# Reading a minibinder's interface with a Helicobacter DUF493 protein

The target is a DUF493 domain-containing protein from Helicobacter, and the sequence used here may represent one domain of it. Its binding site spans a loop near the N-terminus, one side of a helix, and the edge and face of a β-sheet.

Target sequence: MHNDYPHTQLEINIKPQIDYPCTWGYRIIGFKKERILEAIESVFGGKAEISPTEHVSSHHKYVAINCSVQVQNDEERLQYFNGLVEQDGILMVL

The binder is a 68-residue minibinder with four helices.

Starting sequence: SRKERLRFFKFLVRLLEQFGFAKIKTDDEKIIEDLFLEKSVQKTFLAIFKKNDGGSEKELEKLYAANQ

Backbone model:
Amino acid sequence: MHNDYPHTQLEINIKPQIDYPCTWGYRIIGFKKERILEAIESVFGGKAEISPTEHVSSHHKYVAINCSVQVQNDEERLQYFNGLVEQDGILMVL
Amino acid sequence: SRKERLRFFKFLVRLLEQFGFAKIKTDDEKIIEDLFLEKSVQKTFLAIFKKNDGGSEKELEKLYAANQ
Repeated sequence: MHNDYPHTQLEINIKPQIDYPCTWGYRIIGFKKERILEAIESVFGGKAEISPTEHVSSHHKYVAINCSVQVQNDEERLQYFNGLVEQDGILMVL
Repeated sequence: SRKERLRFFKFLVRLLEQFGFAKIKTDDEKIIEDLFLEKSVQKTFLAIFKKNDGGSEKELEKLYAANQ
């Protein structure tokens, strides 16, 4: 059995329908709070609302910070997502 | 097994990356396992699937089983 990509039918079922404009949230996970905050500033330029920090999990290894921003369409949402992915010092973007 | 569940997690992240919903930025297997076990990560994934509808969870379980 191959580890194939999902079929078109599964793809349709997984992708949520997003009603724009909306407020979209991002969760950024890394080792250091200060680096994550720098990344948010670089990508959003102060437009994002940063929620009270969710703390790390297990044994204080990782920090997760939530932020949100108004997005008008998929292009804008993806631009922010890709901007976060390009930042150094980040382990995961959700 | 744990290895199988980790493979499913990686598969799921790759799928979500296509839509700009998730990306793991490290190749360090220990860190990836830690992220897999994080409750906040698992909750985010469940929220994504609940918004899409309950059918997505069943389809993913089927796909995972088929890839064992």

All structures and binding effects described here come from computation, not experiment. Each mutant carries one mutation and is compared with the current lead, the best design up to that point.

## The target's N-terminal loop and sheet edge

Binder Gly55 sits in a loop and has no lasting contact with the target. G55M: keep or toss, binding-wise?

Prediction: Keep; binding improves greatly. Met55 rests against target Ile14, while binder Phe19 gains contact with target Pro16 and binder Thr44 with target Arg27. Binder Phe49 and Leu63 draw away from target Ile14 and Leu10, respectively. Methionine probably supplies hydrophobic cover that glycine cannot. The G55M mutant becomes the current lead.

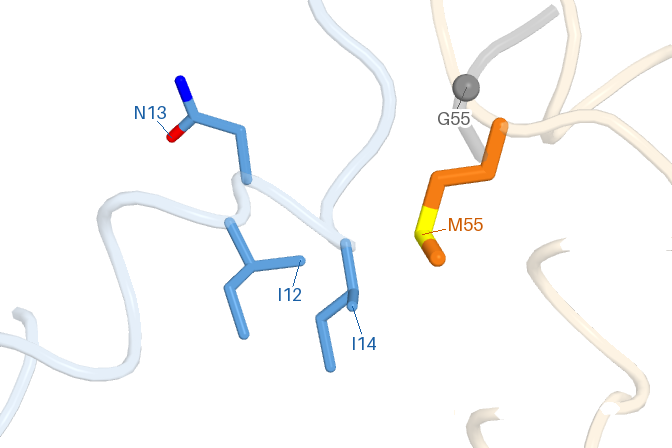
G55M near target Ile12, Asn13 and Ile14, with the old binder laid onto the new pose, the old residue gray, the new orange and the target's residues blue. The close-ups each come from a single predicted structure, whose polar contacts are dashed; some don't hold up in repeat predictions, and the text doesn't count them.

Binder Ala22, in the loop along the sheet edge, only grazes target Phe81, Val93 and Leu94. After A22V, does the binder bind more or less avidly?

Prediction: Less avidly, it seems. Valine grazes the same residues and gains nothing. Its branched bulk may fit poorly beside binder Lys23, whose backbone pairs with that of target Val93.

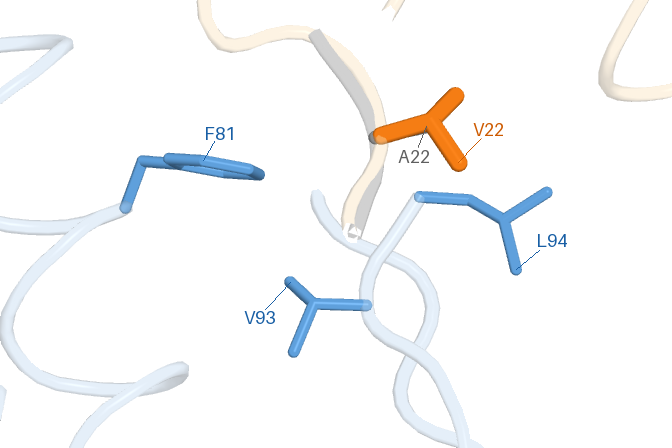
A22V beside target Phe81, Val93 and Leu94.

Binder Phe19, in helix 1, lies against target Ile14, Lys15 and Pro16. Would F19H make a stronger or a weaker candidate for binding?

Prediction: Neither; it seems equivalent. Histidine touches target Ile14 and hydrogen-bonds to its backbone, and binder Leu35 reaches target Leu91. These gains may offset the loss of binder Gly20's hydrogen bond to target Arg77 and binder Met55's contact with Ile14. The current lead retains Phe19.

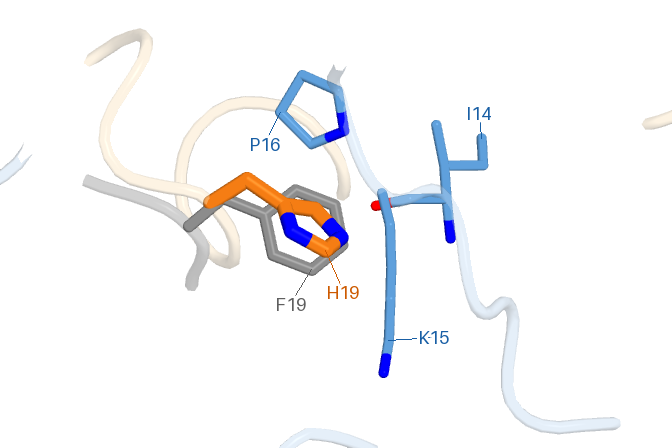
F19H beside target Ile14, Lys15 and Pro16.

Binder Leu16, also in helix 1, has no consistent target partner. Judge the L16Y mutant: does binding drop?

Prediction: Yes, it drops. Tyrosine finds no partner either, so the contacts do not explain the result. The larger ring might disturb the binder's own packing.

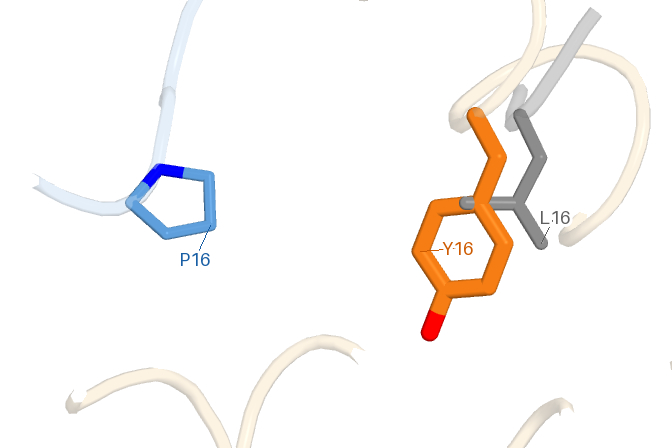
L16Y with target Pro16.

Binder loop residue Phe21 nestles among target Pro16, Ile18, Trp24 and Arg77. F21M: keep or toss?

Prediction: Either; binding is unaffected. Methionine meets the same residues, and binder Asn52 gains contact with target Trp24. A flexible hydrophobic chain can apparently stand in for the ring, although Phe21 stays in the current lead.

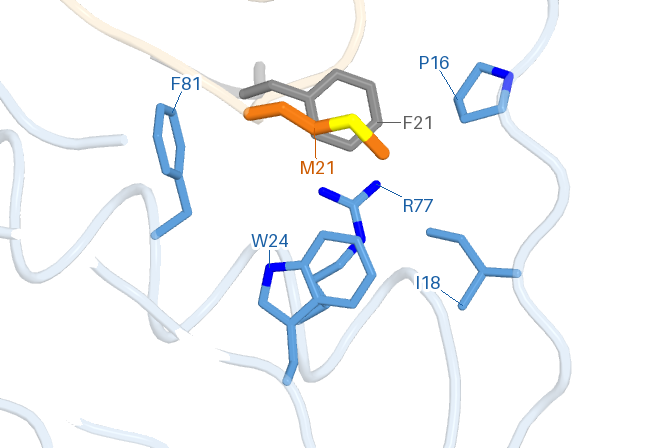
F21M among target Pro16, Ile18, Trp24, Arg77 and Phe81.

In the same loop, binder Lys25 touches target Val85, Ile90 and Leu91, hydrogen-bonds to the backbones of target Val85 and Gln87, and pairs its own backbone with that of Leu91. After K25W, is binding more or less avid?

Prediction: Far less avid, it seems. Tryptophan additionally reaches target Leu84, Met92 and Val93, but the hydrogen bond to Val85 disappears and the binder shifts, rearranging contacts elsewhere. The site probably suits a slender chain with a polar tip better than a broad ring.

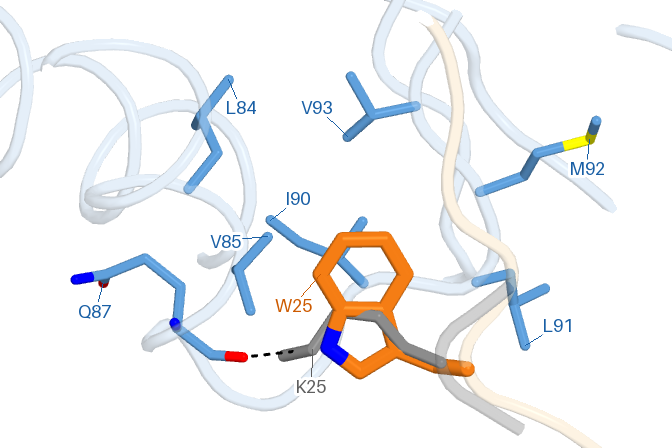
K25W with target Leu84, Val85, Gln87 and Ile90 through Val93.

Binder Phe49, in helix 3, only brushes target Ile14 and Pro16. Would F49Q be a stronger or a weaker candidate?

Prediction: Much weaker, it seems. Glutamine has no lasting target contact. Binder Leu35 loses target Tyr62, although binder Phe9 and Met55 pick up target Met92 and Ile12, respectively. These changes hardly explain so large an effect; the ring may support the binder's hydrophobic core.

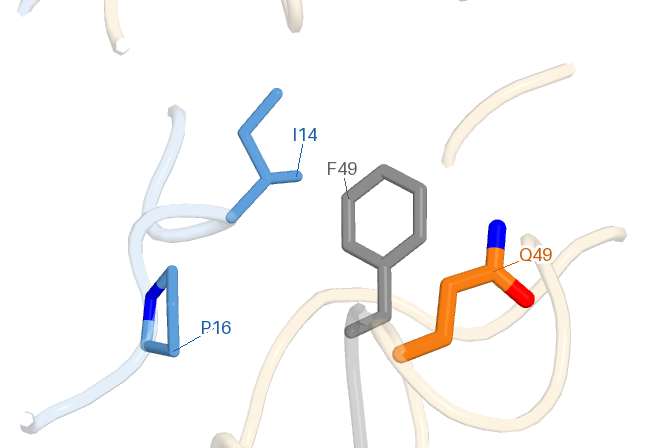
F49Q near target Ile14 and Pro16.

In the current lead, binder Leu63 of helix 4 leans on target Ile14. Judge the L63G mutant: does binding drop?

Prediction: Yes, it drops sharply. That contact vanishes, as do those of binder Met55, Phe19 and Thr44 with target Ile14, Lys15 and Arg27, respectively. Glycine removes hydrophobic surface and tends to destabilize helices, so it probably loosens the whole cluster.

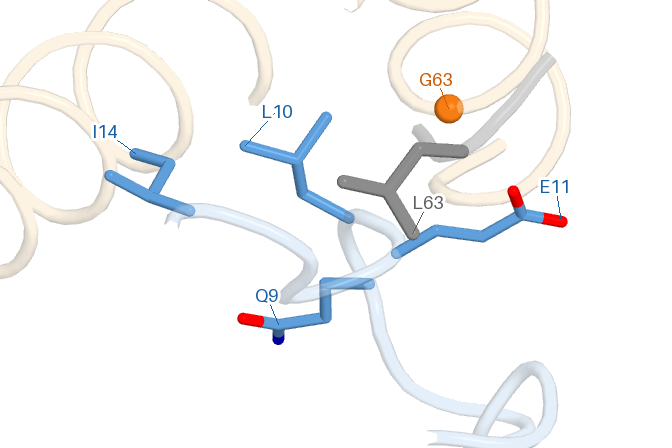
L63G near target Gln9, Leu10, Glu11 and Ile14.

## Across the target's sheet

Binder Glu38, in the loop after helix 2, touches target Val56 and Ser58 and hydrogen-bonds with target Ser57 and Ser58. E38A: keep or toss?

Prediction: Either; binding is essentially unchanged, and Glu38 stays. Alanine merely skims target Val56, and binder Gly20 loses its bond to target Arg77. Glutamate's hydrogen bonds may be worth little because water can satisfy the same groups.

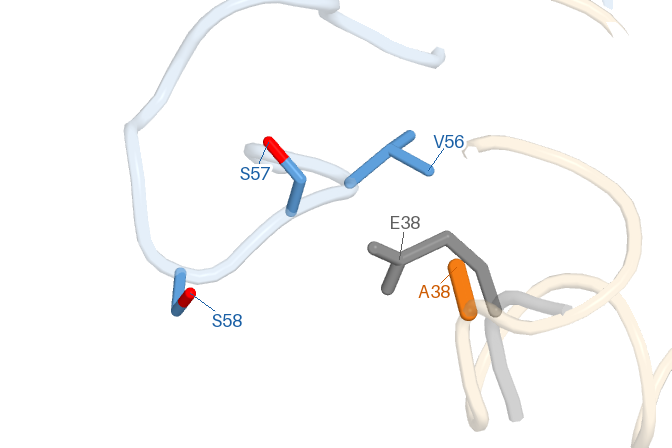
E38A beside target Val56, Ser57 and Ser58.

Binder loop residue Thr26 rests on target Leu91. After T26R, does the binder bind more or less avidly?

Prediction: Less avidly, it seems. Arginine still touches Leu91, as binder Leu35 now does, but binder Asp34 loses its hydrogen bond to target Tyr62. The long, charged side chain may unsettle the seating of helix 2.

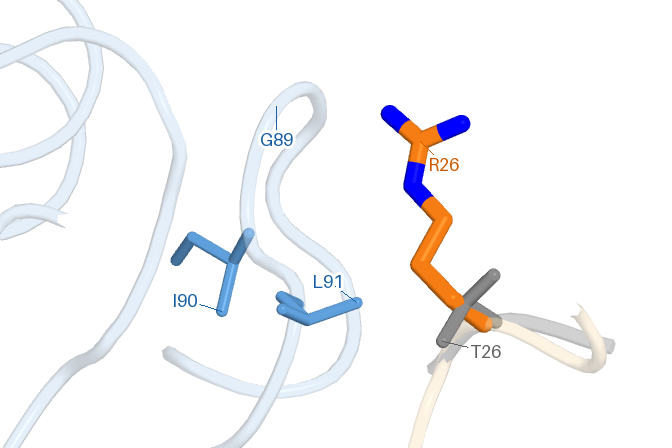
T26R beside target Gly89, Ile90 and Leu91.

Binder Asp34, in helix 2, lies against target Tyr62 and hydrogen-bonds to it. Would D34I be a stronger or a weaker candidate?

Prediction: Far weaker, it seems. The complex cannot be modelled reliably, so the new contacts are unknown. Isoleucine's side chain offers neither a hydrogen-bond acceptor for Tyr62 nor a negative charge near target Lys61, which may explain the loss.

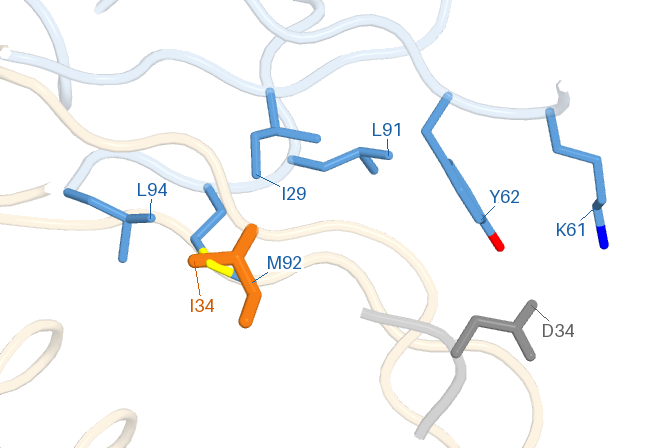
D34I laid onto the earlier design's pose, with target Ile29, Lys61, Tyr62, Leu91, Met92 and Leu94.

Back at the sheet edge, binder Ala22 lightly touches target Phe81, Val93 and Leu94. Judge the A22Y mutant: does binding drop?

Prediction: Yes, it drops steeply. Tyrosine reaches target Met92 and Leu94, but binder Phe45 loses Met92 and binder Met55 loses target Ile14. Together with A22V, this suggests there is little room for anything larger than alanine.

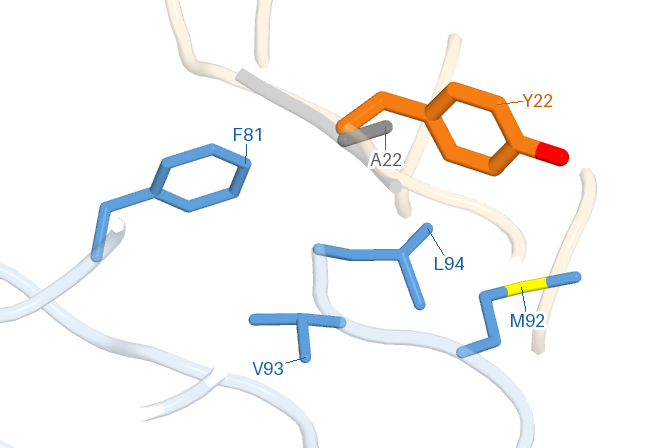
A22Y among target Phe81, Met92, Val93 and Leu94.

D34P puts proline in place of the binder aspartate that touches and hydrogen-bonds to target Tyr62. Keep or toss?

Prediction: Toss; binding worsens greatly, and no trustworthy arrangement of the complex emerges. Proline may distort helix 2, but isoleucine also fares badly, so losing the carboxylate is a plausible common cause.

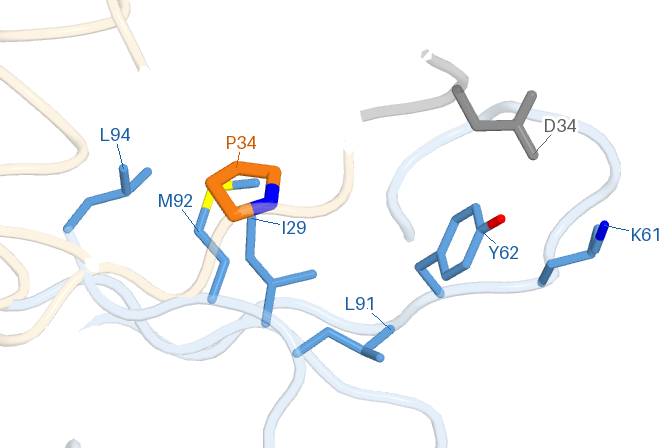
D34P laid onto the earlier design's pose, with target Ile29, Lys61, Tyr62, Leu91, Met92 and Leu94.

Binder Phe45, in helix 3, covers target Met92 and Leu94. After F45I, is binding more or less avid?

Prediction: More avid, it seems. Isoleucine only grazes Leu94, and binder Leu16 replaces binder Phe19 against target Pro16. The direct contacts do not account for the gain; perhaps a smaller hydrophobic residue lets the helices settle better. F45I joins G55M in the current lead.

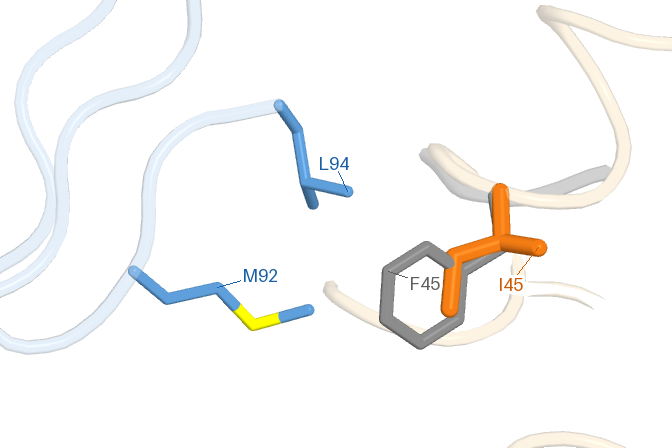
F45I beside target Met92 and Leu94.

## Between the target's loop and sheet face

Binder Phe21 now sits among target Lys15, Pro16, Ile18, Trp24 and Arg77. Would F21W be a stronger or a weaker candidate?

Prediction: Weaker, it seems. Tryptophan retains only Ile18 and Trp24, and binder Leu15, Leu16 and Gly20 lose target contacts too. Gains elsewhere, including a salt bridge from binder Asp34 to target Lys61, do not compensate. A pocket that accepts phenylalanine or methionine is probably too tight for this ring.

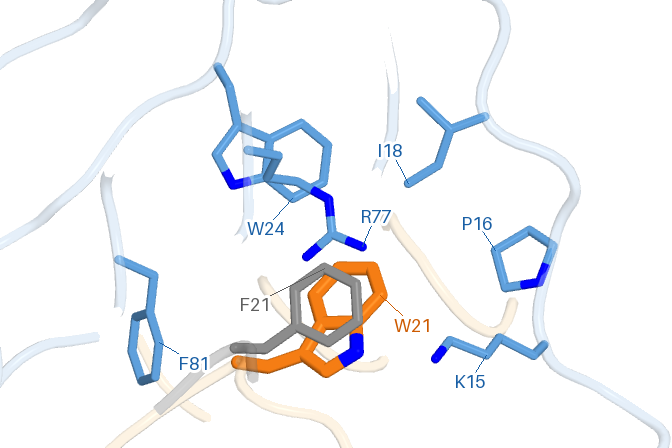
F21W among target Lys15, Pro16, Ile18, Trp24, Arg77 and Phe81.

Binder Val41, in helix 3, touches target Met92. Judge the V41Y mutant: does binding drop?

Prediction: No, it holds steady. Tyrosine keeps Met92, adds target Arg27, Ile29, His55 and Ala64, and hydrogen-bonds to His55. The cost of stripping water from polar groups may cancel the benefit of the extra contact. Val41 stays.

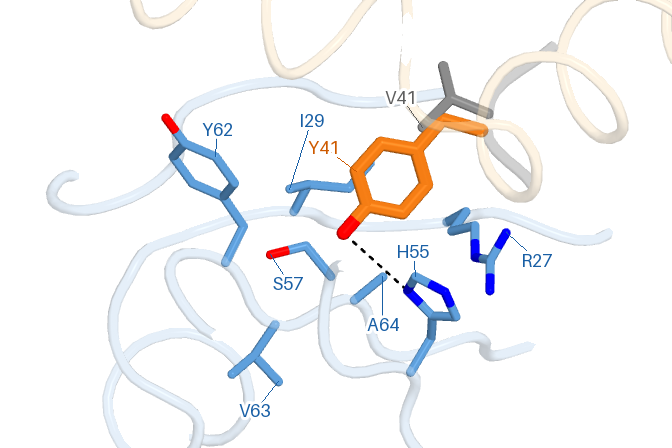
V41Y with target Arg27, Ile29, His55, Ser57, Tyr62, Val63 and Ala64.

Binder Phe19 now touches target Ile14 and Lys15, and its backbone hydrogen-bonds to target Arg77. F19W: keep or toss?

Prediction: Either; binding is unaffected, so the mutation is not carried forward. Tryptophan preserves these interactions and also reaches target Glu11 and Pro16. This position seems open enough to accept a larger ring without rewarding it.

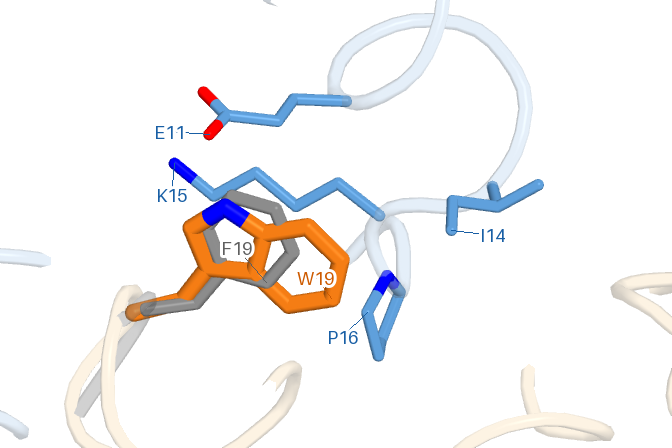
F19W beside target Glu11, Ile14, Lys15 and Pro16.

F19H replaces that same binder ring beside target Ile14 and Lys15, this time with F45I present. Does the mutant bind more or less avidly?

Prediction: Apparently neither; binding looks unchanged. Histidine hydrogen-bonds to target Asn13 and keeps target Lys15 and the backbone bond to Arg77, while binder Leu15 and Met55 lose target Ile14. Polar contact may again make up for hydrophobic contact. Phe19 remains.

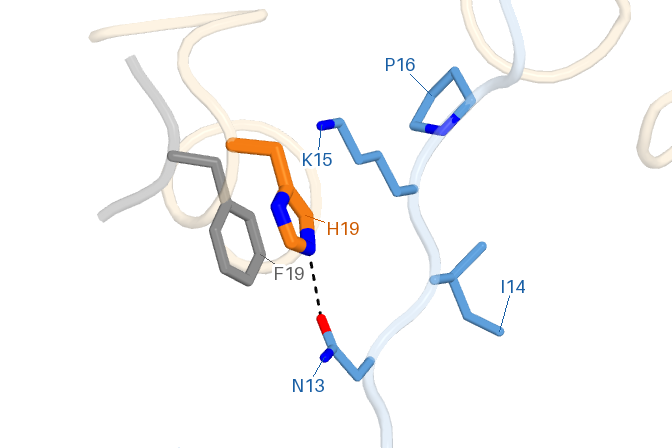
F19H beside target Asn13, Ile14, Lys15 and Pro16.

V41I slightly lengthens binder Val41, which rests against target Met92. Would this be a stronger or a weaker candidate?

Prediction: Neither; it seems equivalent. Isoleucine keeps Met92 and adds target Ile29, and binder Val13 also reaches Met92. As the tyrosine mutant suggests, valine may already supply what matters here, and it is retained.

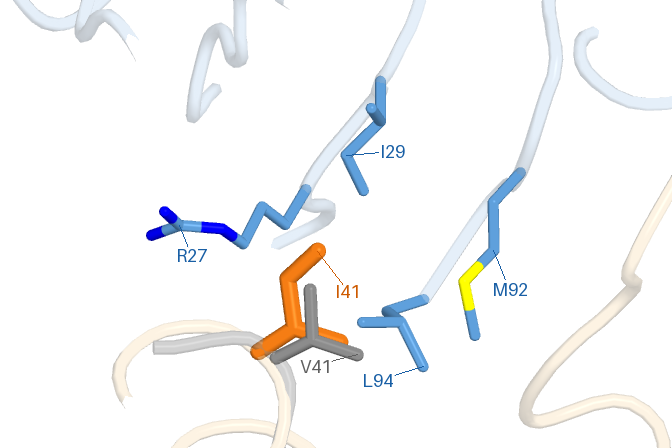
V41I among target Arg27, Ile29, Met92 and Leu94.

## The whole interface

The best design of the series carries G55M and F45I. It is predicted to bind far better than the start, and its interface is modelled with confidence.

Final sequence: SRKERLRFFKFLVRLLEQFGFAKIKTDDEKIIEDLFLEKSVQKTILAIFKKNDGMSEKELEKLYAANQ

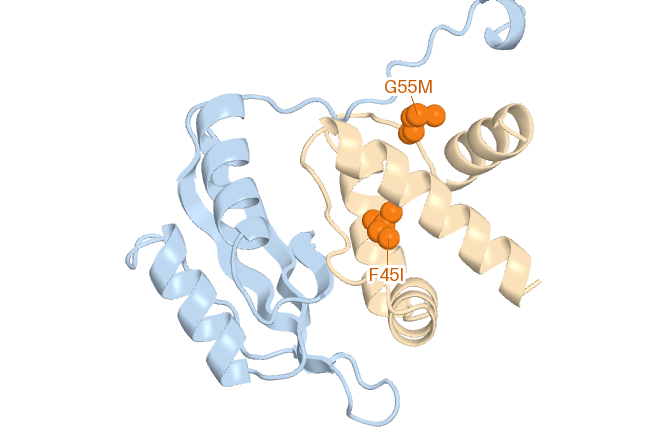
The final complex, with the target pale blue, the binder pale orange and the side chains changed by G55M and F45I as orange spheres.

At the target's N-terminal loop, the predictions favor hydrophobic cover for Ile14, supplied by binder Leu15, Phe19, Met55 and Leu63. Glycine is strongly disfavored at binder positions 55 and 63, whereas position 19 accepts phenylalanine, histidine or tryptophan. The pocket beside target Trp24 suits phenylalanine or methionine at binder position 21 better than tryptophan.

Along the sheet edge, the modelled binder pairs the backbones of Lys23 and Lys25 with target Val93 and Leu91. This binder loop does best with small Ala22, slender Lys25 and compact Thr26; every bulkier replacement tried at these positions lowers predicted binding.

On the sheet face, the predictions favor binder Asp34 as a polar partner for target Tyr62, over isoleucine or proline, and hydrophobic residues around target Met92 and Leu94, with isoleucine preferred to phenylalanine at binder position 45. Binder positions 38 and 41 tolerate the changes tried.

Finally, the predictions favor keeping binder Leu16 and Phe49, which may support the fold despite limited target contact. Avoid assuming that such residues are free to change, and avoid adding bulk simply to touch more of the target: a wider footprint often brings no predicted gain.